The target is a DUF5082 domain-containing protein from Enterococcus, and the sequence used here may be just one domain of it.

Target sequence: MSPEEQKKKQRQATEEYEQDKRALQQTQKKMEEEVEHFKKDTEKLMDKVLYLTKNDSWDKRSFYRQMEESQATIQSETRRFTQKIEETQNELRRTYQRNIEKIDQTEGTT

Starting nanobody sequence: QVQLQESGGGLVQPGGSLRLSCAASGDFFGILAMGWYRQAPGHQRELVAVKILNSITTYTESVKGRFTISRDNARKMVYLQMNSLKPEDTAVYYCNAGLALPTGPDESDFDYWGQGTQVTVSS

Computed backbone of the complex, before any changes:
Amino acid sequence: MSPEEQKKKQRQATEEYEQDKRALQQTQKKMEEEVEHFKKDTEKLMDKVLYLTKNDSWDKRSFYRQMEESQATIQSETRRFTQKIEETQNELRRTYQRNIEKIDQTEGTT
Amino acid sequence: QVQLQESGGGLVQPGGSLRLSCAASGDFFGILAMGWYRQAPGHQRELVAVKILNSITTYTESVKGRFTISRDNARKMVYLQMNSLKPEDTAVYYCNAGLALPTGPDESDFDYWGQGTQVTVSS
């Protein structure tokens, strides 16, 4: 492989890696925004229910328990999603490093 | 919501080739992985290939060197080029999409599945 072909392959690998990094970051940012909107909407709903029923004699423990379970579920799903993002980021970096090393190993073959 | 539609299946002789295509439609945001599973009669579905983003690719061992997965993100397409086909490759092939781990993708990582396309390899 000529030095010019080697540099071209290196630029292509770097561009692909940067595109994948940006796509992954955008996906994470979008998820964070949706979780924030869900938290705000959940807080608004909770406040409204408690206000509209403030004079009612009802057992609020079941309502609070359901809200706590919903929040725990969202936290658990967010952690799992974040773990997948981090593992994908690590594999992107490792794949890029392997691709660059492979290109360097083929230097002078042609 | 994402819908997936496979095409390109059919009957082929051993040693032949087929190219499967999968078109995605709908809200594609957040879908980082697209891939293929297959199910042969009497077997559970098994991974064939997964492509995560542009650069991360995983194949099941029995298809390495024979099958190539590729992806066109602008057209929302994923392809499976299948060469040197064997009778053992006979199965229904399902396109899928979701957020999958790069090592050891699990079937539950894929929220969206196509209806499948039949590939039959026989003399």

The site spans two helical stretches of the target, roughly Glu16 to Glu34 and Glu77 to Asn99, where hydrophobic residues lie among charged and polar ones. Numbering is sequential along each chain and follows no antibody scheme. All structures and binding outcomes here are computed predictions, and none is measured. Each mutant is made from the best design so far, called the template, and compared with it.

## Mutant 1: positions 32 and 108

What happens if we change leucine 32 to phenylalanine in CDR1 and serine 108 to aspartate in CDR3?

Result: Predicted binding is reduced. Phe32 keeps leucine's contact with target Thr27 and adds target Leu24 and Ile85, while Asp108 gains a backbone hydrogen bond to target Arg80. However, CDR2 loses packing against target Glu16 and Leu92, which may outweigh these gains.

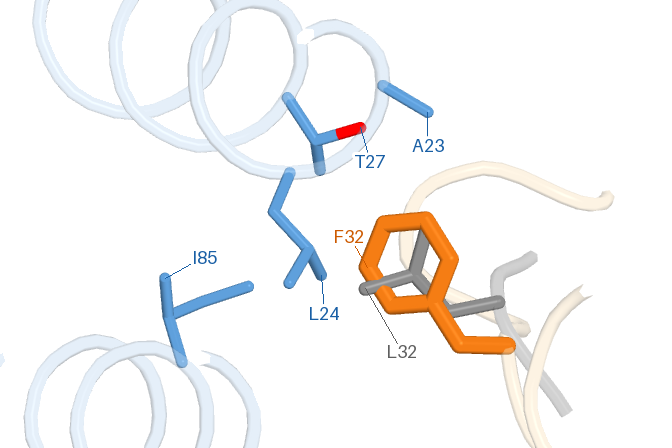
Leucine 32 to phenylalanine near target Leu24, Thr27 and Ile85, with the old side chain gray, the new one orange and target residues blue. Here and below, any dashes link polar atoms that lie close in one sampled model; the text follows the consensus of the predictions, so the two can differ.

## Mutant 2: positions 55 and 109

What about serine 55 to valine in CDR2, with aspartate 109 to proline in CDR3?

Result: Predicted binding is essentially unchanged. Val55 trades serine's side-chain hydrogen bond to target Asp20 for packing against target Leu92 and Thr95. Proline gives up the salt bridge to target Lys84, so gains and losses may cancel.

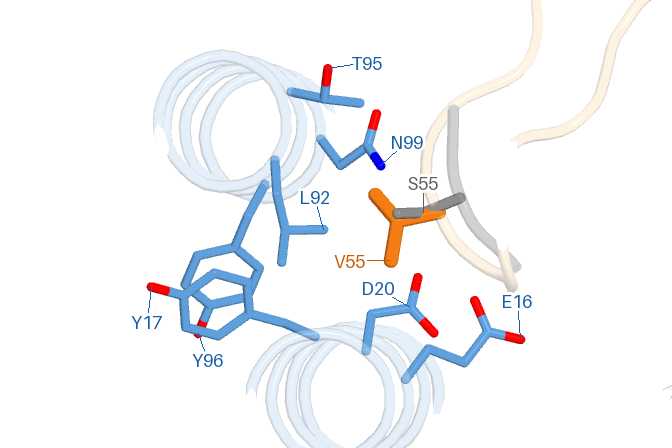
Serine 55 to valine near target Asp20, Leu92 and Thr95.

## Mutant 3: positions 29, 32 and 53

How do phenylalanine 29 to tyrosine and leucine 32 to lysine in CDR1 fare with leucine 53 to serine in CDR2?

Result: They are predicted to impair binding severely, and no reliable complex emerges. In the template, these residues lie against target Lys30, Thr27, Asp20 and Leu92. Making all three more polar probably weakens that packing.

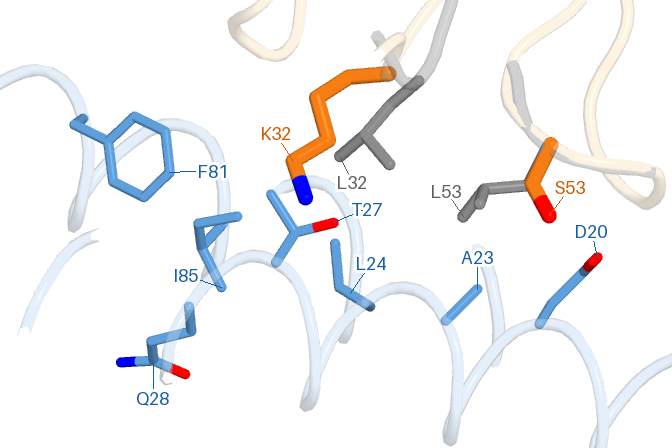
Leucine 53 to serine and leucine 32 to lysine, overlaid on the template's pose near target Asp20, Leu24 and Thr27.

## Mutant 4: positions 32, 53 and 55

What if we combine leucine 32 to phenylalanine, leucine 53 to glycine and serine 55 to valine?

Result: Predicted binding is improved, and this becomes the template. The nanobody shifts, and position 32 moves from target Thr27 to target Asp20, Ala23, Leu24, Thr88 and Leu92, bridging both helices. Gly53 gives up leucine's packing, while Val55 adds target Tyr17, Leu92 and Thr95.

Neither earlier mutant with Phe32 or Val55 comes out ahead. Plausibly, removing Leu53 lets the ring take its place against target Asp20 and Leu92, though no change is tested alone.

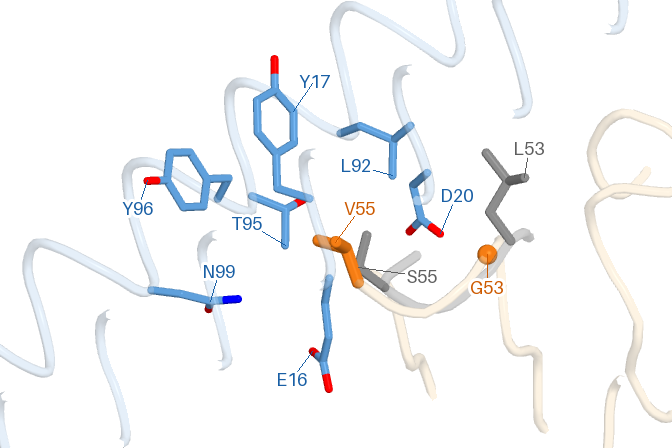
Serine 55 to valine and leucine 53 to glycine near target Tyr17, Asp20 and Leu92.

## Mutant 5: positions 29, 53 and 100

What follows from a change in each loop: phenylalanine 29 to isoleucine, glycine 53 to asparagine and alanine 100 to lysine?

Result: Predicted binding is greatly reduced, and the nanobody's placement becomes uncertain. The Phe29 ring, which rests on target Lys30, Met31 and Phe81, is gone. Asn53 may also crowd the interface, and Lys100 may repel target Lys84.

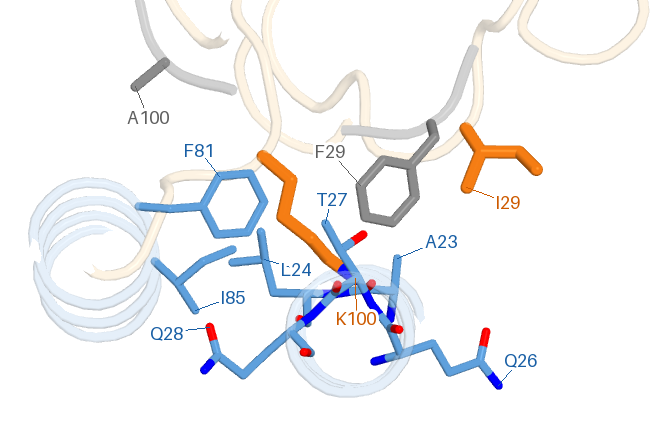
Phenylalanine 29 to isoleucine and alanine 100 to lysine, overlaid on the template's pose near target Thr27, Phe81 and Ile85.

## Mutant 6: positions 54, 109 and 110

What would you expect from asparagine 54 to aspartate in CDR2, with aspartate 109 to isoleucine and phenylalanine 110 to valine in CDR3?

Result: The set is predicted to impair binding sharply, leaving no dependable pose. Asn54 hydrogen bonds to target Gln19 and Asp20 in the template. Aspartate lacks its side-chain donor and would bring negative charge beside target Glu16 and Asp20. The CDR3 changes also remove side chains that engage target Arg80 and Phe81, so the cause may be shared.

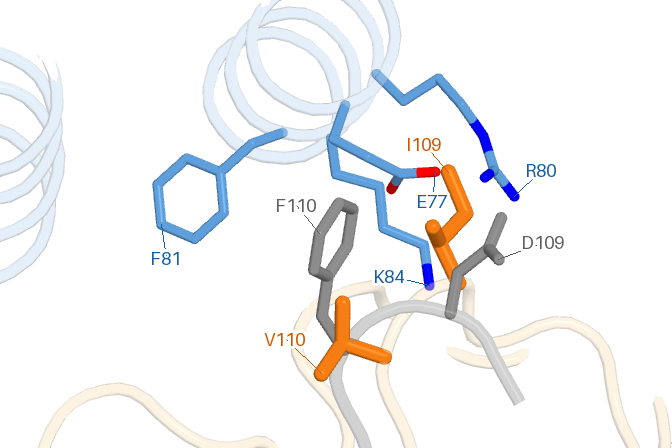
Aspartate 109 to isoleucine and phenylalanine 110 to valine, overlaid on the template's pose near target Arg80 and Phe81.

## Mutant 7: positions 53 and 99

How about glycine 53 to valine, with leucine 99 to threonine in CDR3?

Result: Predicted binding is greatly reduced, with no trustworthy complex. Leu99 sits against target Phe81, Lys84 and Ile85, a largely hydrophobic patch that shorter, polar threonine probably covers poorly. Valine may also refill the space that Gly53 leaves open.

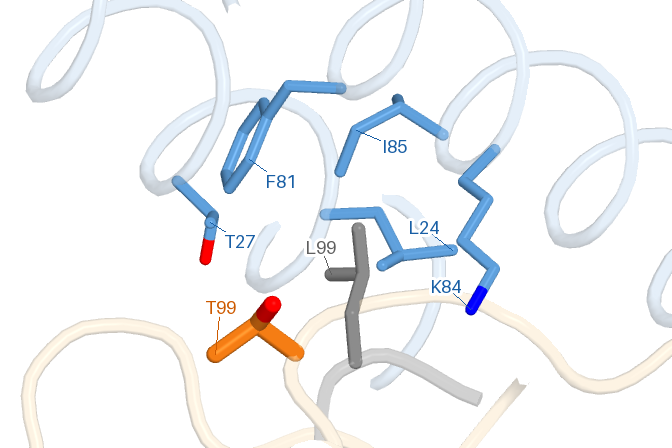
Leucine 99 to threonine, overlaid on the template's pose near target Phe81, Lys84 and Ile85.

## Mutant 8: positions 52 and 56

Within CDR2, what do isoleucine 52 to histidine and isoleucine 56 to leucine do?

Result: They are predicted to impair binding. Leu56 meets target Glu91, Leu92 and Thr95 just as isoleucine does, and His52 loses only a faint contact with target Thr88. The contacts do not explain this outcome.

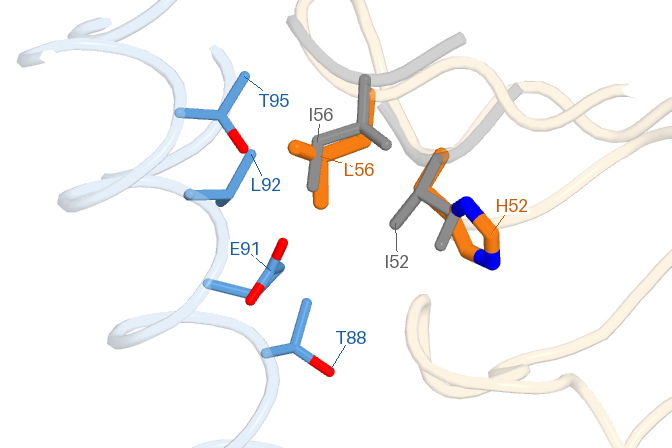
Isoleucine 56 to leucine and isoleucine 52 to histidine near target Thr88, Glu91, Leu92 and Thr95.

## Mutant 9: positions 52 and 107

And isoleucine 52 to phenylalanine, with glutamate 107 to aspartate in CDR3?

Result: Predicted binding is reduced. Glu107 only grazes target Arg80, whereas Asp107 forms a salt bridge with target Lys84. But Phe52 gains no packing, Phe32 loses target Leu92, and Leu99 loses target Lys84. The added ring may unsettle its neighbours.

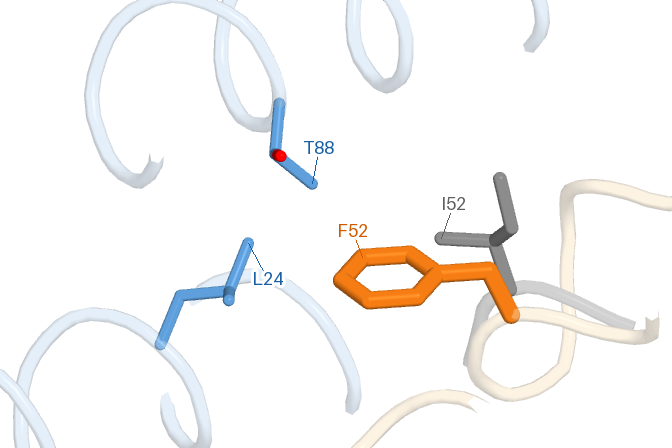
Isoleucine 52 to phenylalanine near target Leu24 and Thr88.

## Mutant 10: positions 29 and 110

What comes of phenylalanine 29 to tryptophan and phenylalanine 110 to proline?

Result: Predicted binding is about the same. Trp29 keeps target Lys30 and Met31 and exchanges target Phe81 for Thr27. Pro110 loses the packing against target Arg80 and Phe81, perhaps offset by new polar links from Ser108 to target Arg80 and from Asp109 to target Lys84.

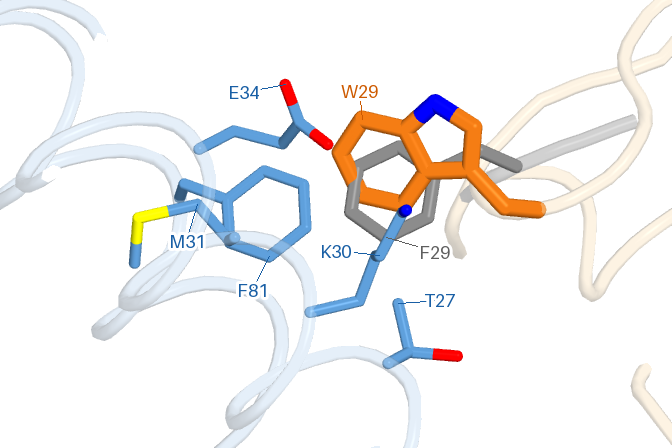
Phenylalanine 29 to tryptophan near target Thr27, Lys30 and Met31.

## Mutant 11: positions 32, 99 and 110

How does the template take phenylalanine 32 to tyrosine, leucine 99 to phenylalanine and phenylalanine 110 to aspartate?

Result: Predicted binding is strongly reduced. Tyr32 holds neither helix steadily, and Phe99 only brushes target Phe81 and Ile85. The hydroxyl may be costly to bury, and the ring at 99 too bulky. Asp110 pairs with target Arg80 but lies near the like charge of target Glu77.

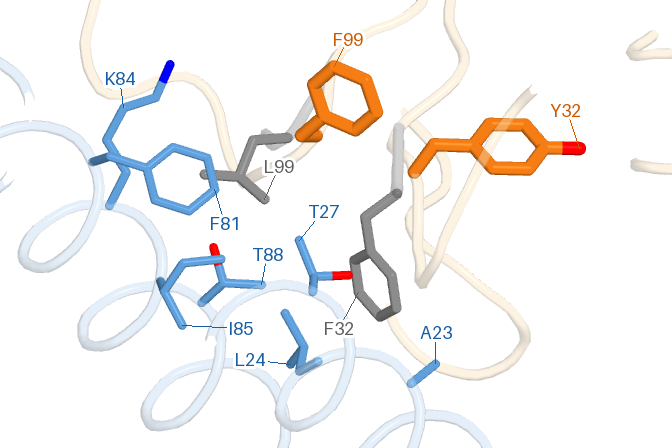
Phenylalanine 32 to tyrosine and leucine 99 to phenylalanine near target Leu24, Phe81 and Ile85.

## Mutant 12: positions 28 and 100

What about phenylalanine 28 to leucine in CDR1 and alanine 100 to glycine in CDR3?

Result: The pair is predicted to improve binding, and both changes enter the template. Position 28 has no lasting target contact before or after, and position 100 still just skims target Lys84 and Thr88. Neighbouring Leu101, however, gains a backbone hydrogen bond to target Lys84. Glycine's flexibility may allow this, though Leu28 could contribute indirectly.

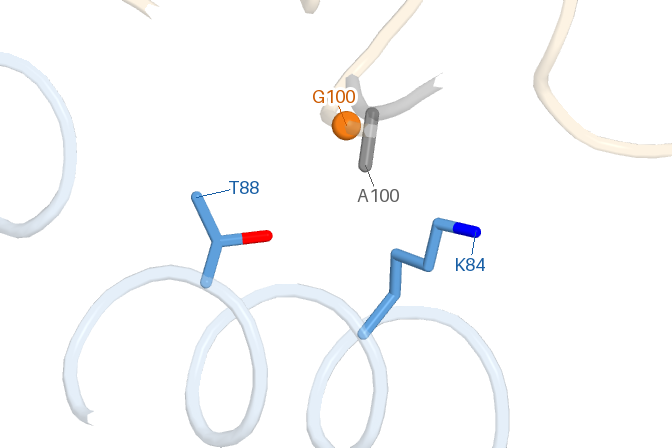
Alanine 100 to glycine near target Lys84 and Thr88.

## Mutant 13: positions 53, 54 and 109

What happens with glycine 53 to proline, asparagine 54 to glutamine and aspartate 109 to serine?

Result: Predicted binding is greatly reduced, and the nanobody cannot be placed reliably. Proline restricts the backbone and glutamine lengthens the side chain, so either could disrupt the hydrogen bonds from position 54 to target Asp20. Serine cannot keep the salt bridge to target Arg80.

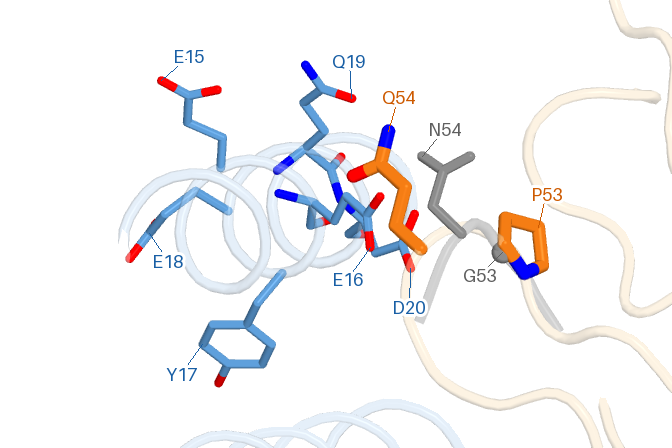
Asparagine 54 to glutamine and glycine 53 to proline, overlaid on the template's pose near target Glu16, Gln19 and Asp20.

## Mutant 14: positions 32, 53 and 55

Where do phenylalanine 32 to leucine, glycine 53 to leucine and valine 55 to threonine lead?

Result: They are predicted to impair binding greatly. The nanobody shifts, and its contacts resemble those of the starting design. Leu32 reaches only target Leu24 and Thr27, and Leu53 reoccupies target Asp20 and Leu92. Thr55 gains a hydrogen bond to target Asp20 but loses target Tyr17, Leu92 and Thr95. This suggests that the three positions act together.

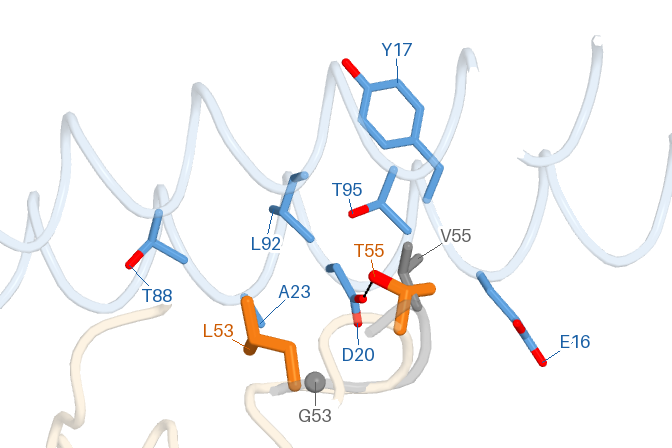
Valine 55 to threonine and glycine 53 to leucine near target Tyr17, Asp20 and Leu92.

## Mutant 15: positions 55 and 56

What if we change valine 55 to histidine and isoleucine 56 to histidine?

Result: Predicted binding is reduced. His55 hydrogen bonds to target Gln19 but leaves target Tyr17, Leu92 and Thr95. His56 gains a backbone hydrogen bond to target Asp20 and loses target Glu91, while Phe32 loses target Leu92. The new polar contacts apparently fail to repay the lost packing.

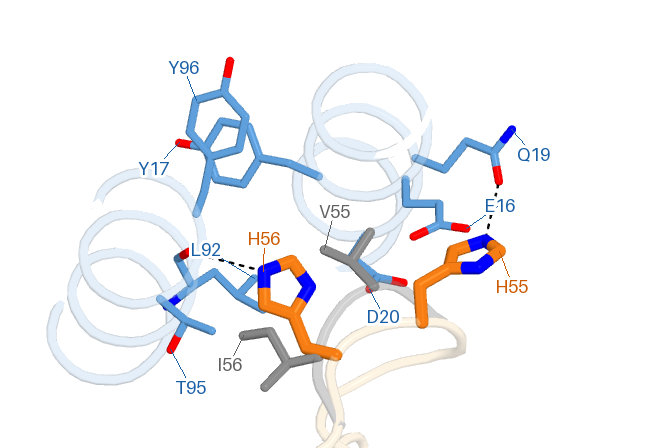
Valine 55 to histidine and isoleucine 56 to histidine near target Gln19, Asp20 and Leu92, with the template overlaid on the new pose.

## Mutant 16: positions 52 and 101

How do isoleucine 52 to valine and leucine 101 to phenylalanine fare?

Result: Predicted binding is effectively unchanged, so the template stays. Val52 keeps isoleucine's light contacts. Phe101 retains the backbone hydrogen bond to target Lys84 and adds packing against target Glu91, with no evident net benefit.

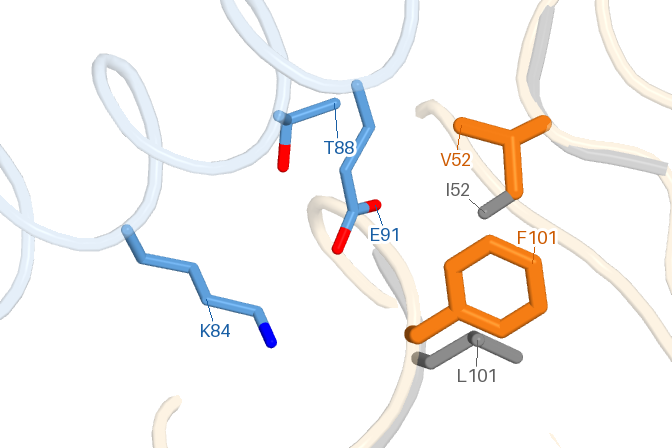
Isoleucine 52 to valine and leucine 101 to phenylalanine near target Lys84, Thr88 and Glu91.

## Mutant 17: positions 30 and 100

What would you expect from glycine 30 to aspartate in CDR1 and glycine 100 to asparagine in CDR3?

Result: Predicted binding is sharply reduced, and no credible pose remains. In the template, Gly30 grazes target Thr27, and Gly100 grazes target Lys84 and Thr88. Either spot may lack room for these side chains or need a backbone shape that favors glycine.

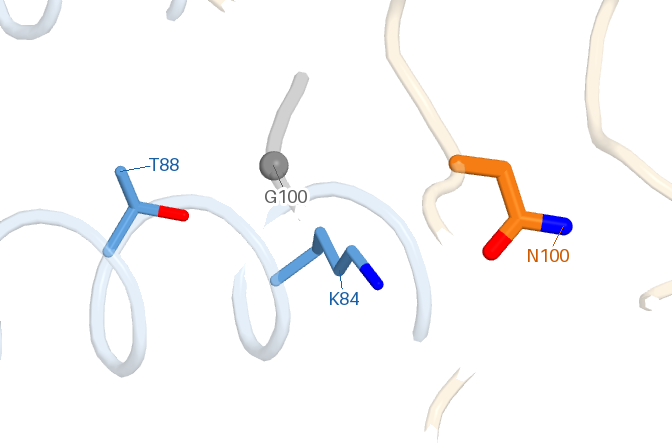
Glycine 100 to asparagine, overlaid on the template's pose near target Lys84 and Thr88.

## Mutant 18: positions 32, 99 and 101

What follows from phenylalanine 32 to methionine, leucine 99 to tryptophan and leucine 101 to serine?

Result: Together they are predicted to impair binding severely. The nanobody moves, and neither Met32 nor Ser101 keeps a stable target contact. Trp99 leaves target Phe81, Lys84 and Ile85 for target Leu24, perhaps because it is too large for leucine's place.

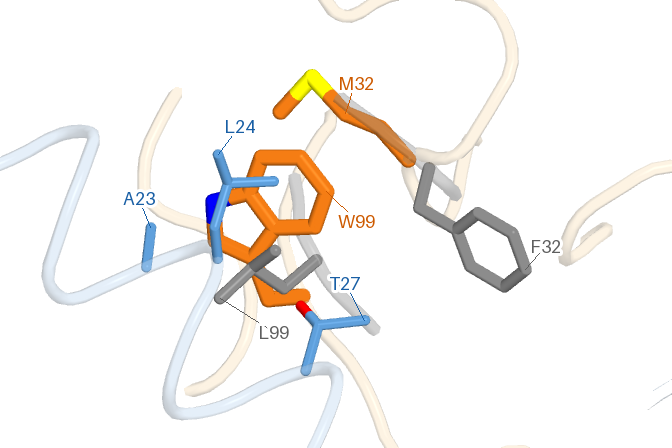
Leucine 99 to tryptophan and phenylalanine 32 to methionine near target Ala23, Leu24 and Thr27, with the template overlaid on the new pose.

## Mutant 19: positions 52 and 100

What about isoleucine 52 to leucine and glycine 100 to alanine?

Result: Predicted binding is reduced. Leu52 sits more firmly against target Thr88, but Leu101 loses its backbone hydrogen bond to target Lys84. This mirrors mutant 12 and suggests that Gly100 supports the bond, although neither mutant isolates it.

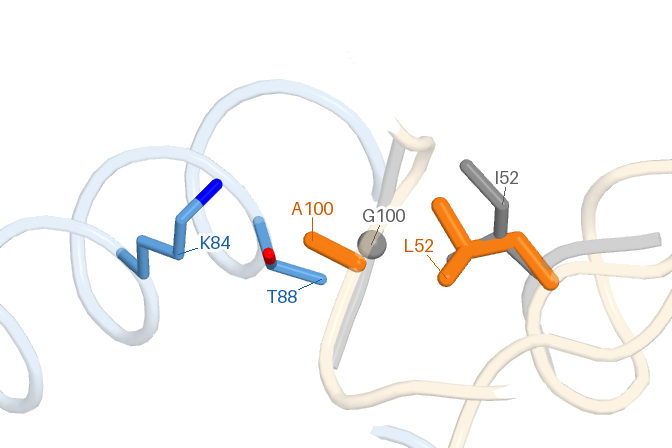
Isoleucine 52 to leucine and glycine 100 to alanine near target Lys84 and Thr88.

## What the predictions favor

The best design is mutant 12, which has a confidently modelled interface and better predicted binding than the start. It carries Phe32, Gly53 and Val55 from mutant 4, plus Leu28 and Gly100.

Final sequence: QVQLQESGGGLVQPGGSLRLSCAASGDLFGIFAMGWYRQAPGHQRELVAVKIGNVITTYTESVKGRFTISRDNARKMVYLQMNSLKPEDTAVYYCNAGLGLPTGPDESDFDYWGQGTQVTVSS

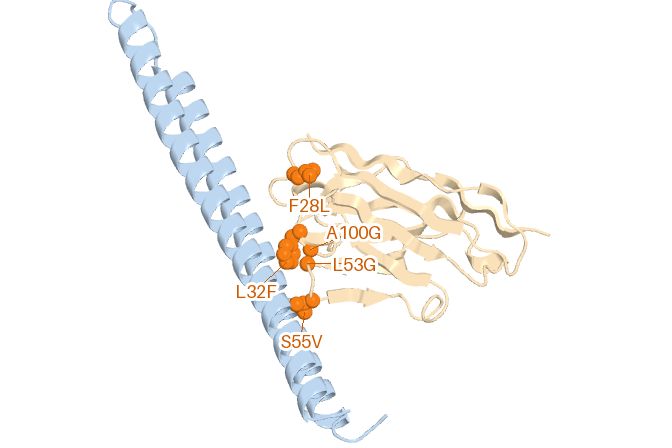
The final complex, with the target pale blue, the binder pale orange and side chains that differ from the start as orange spheres.

The predictions favor a binder that lays well-fitted hydrophobic side chains across both helices. Phe32 spans target Leu24 and Leu92, Leu99 covers target Phe81 and Ile85, and Val55 and Ile56 meet target Leu92 and Thr95. An aromatic residue at 29 lies against target Lys30 and Met31.

Around this packing, the favored polar links run from Asn54 to target Asp20, from Asp109 to target Arg80, and through a backbone hydrogen bond from Leu101 to target Lys84. Glycine at binder positions 30, 53 and 100 appears to supply room or flexibility, while isoleucine or valine suits 52. Binder positions 101 and 110 tolerate some variation.

Because every mutant combines changes, the warnings are inferences. The predictions argue against polar residues at binder position 32, large rings at 52 or 99, negative charge at 54, and added bulk at 53 once Phe32 is present. They also give no reason to trade hydrophobic packing for an extra hydrogen bond or salt bridge.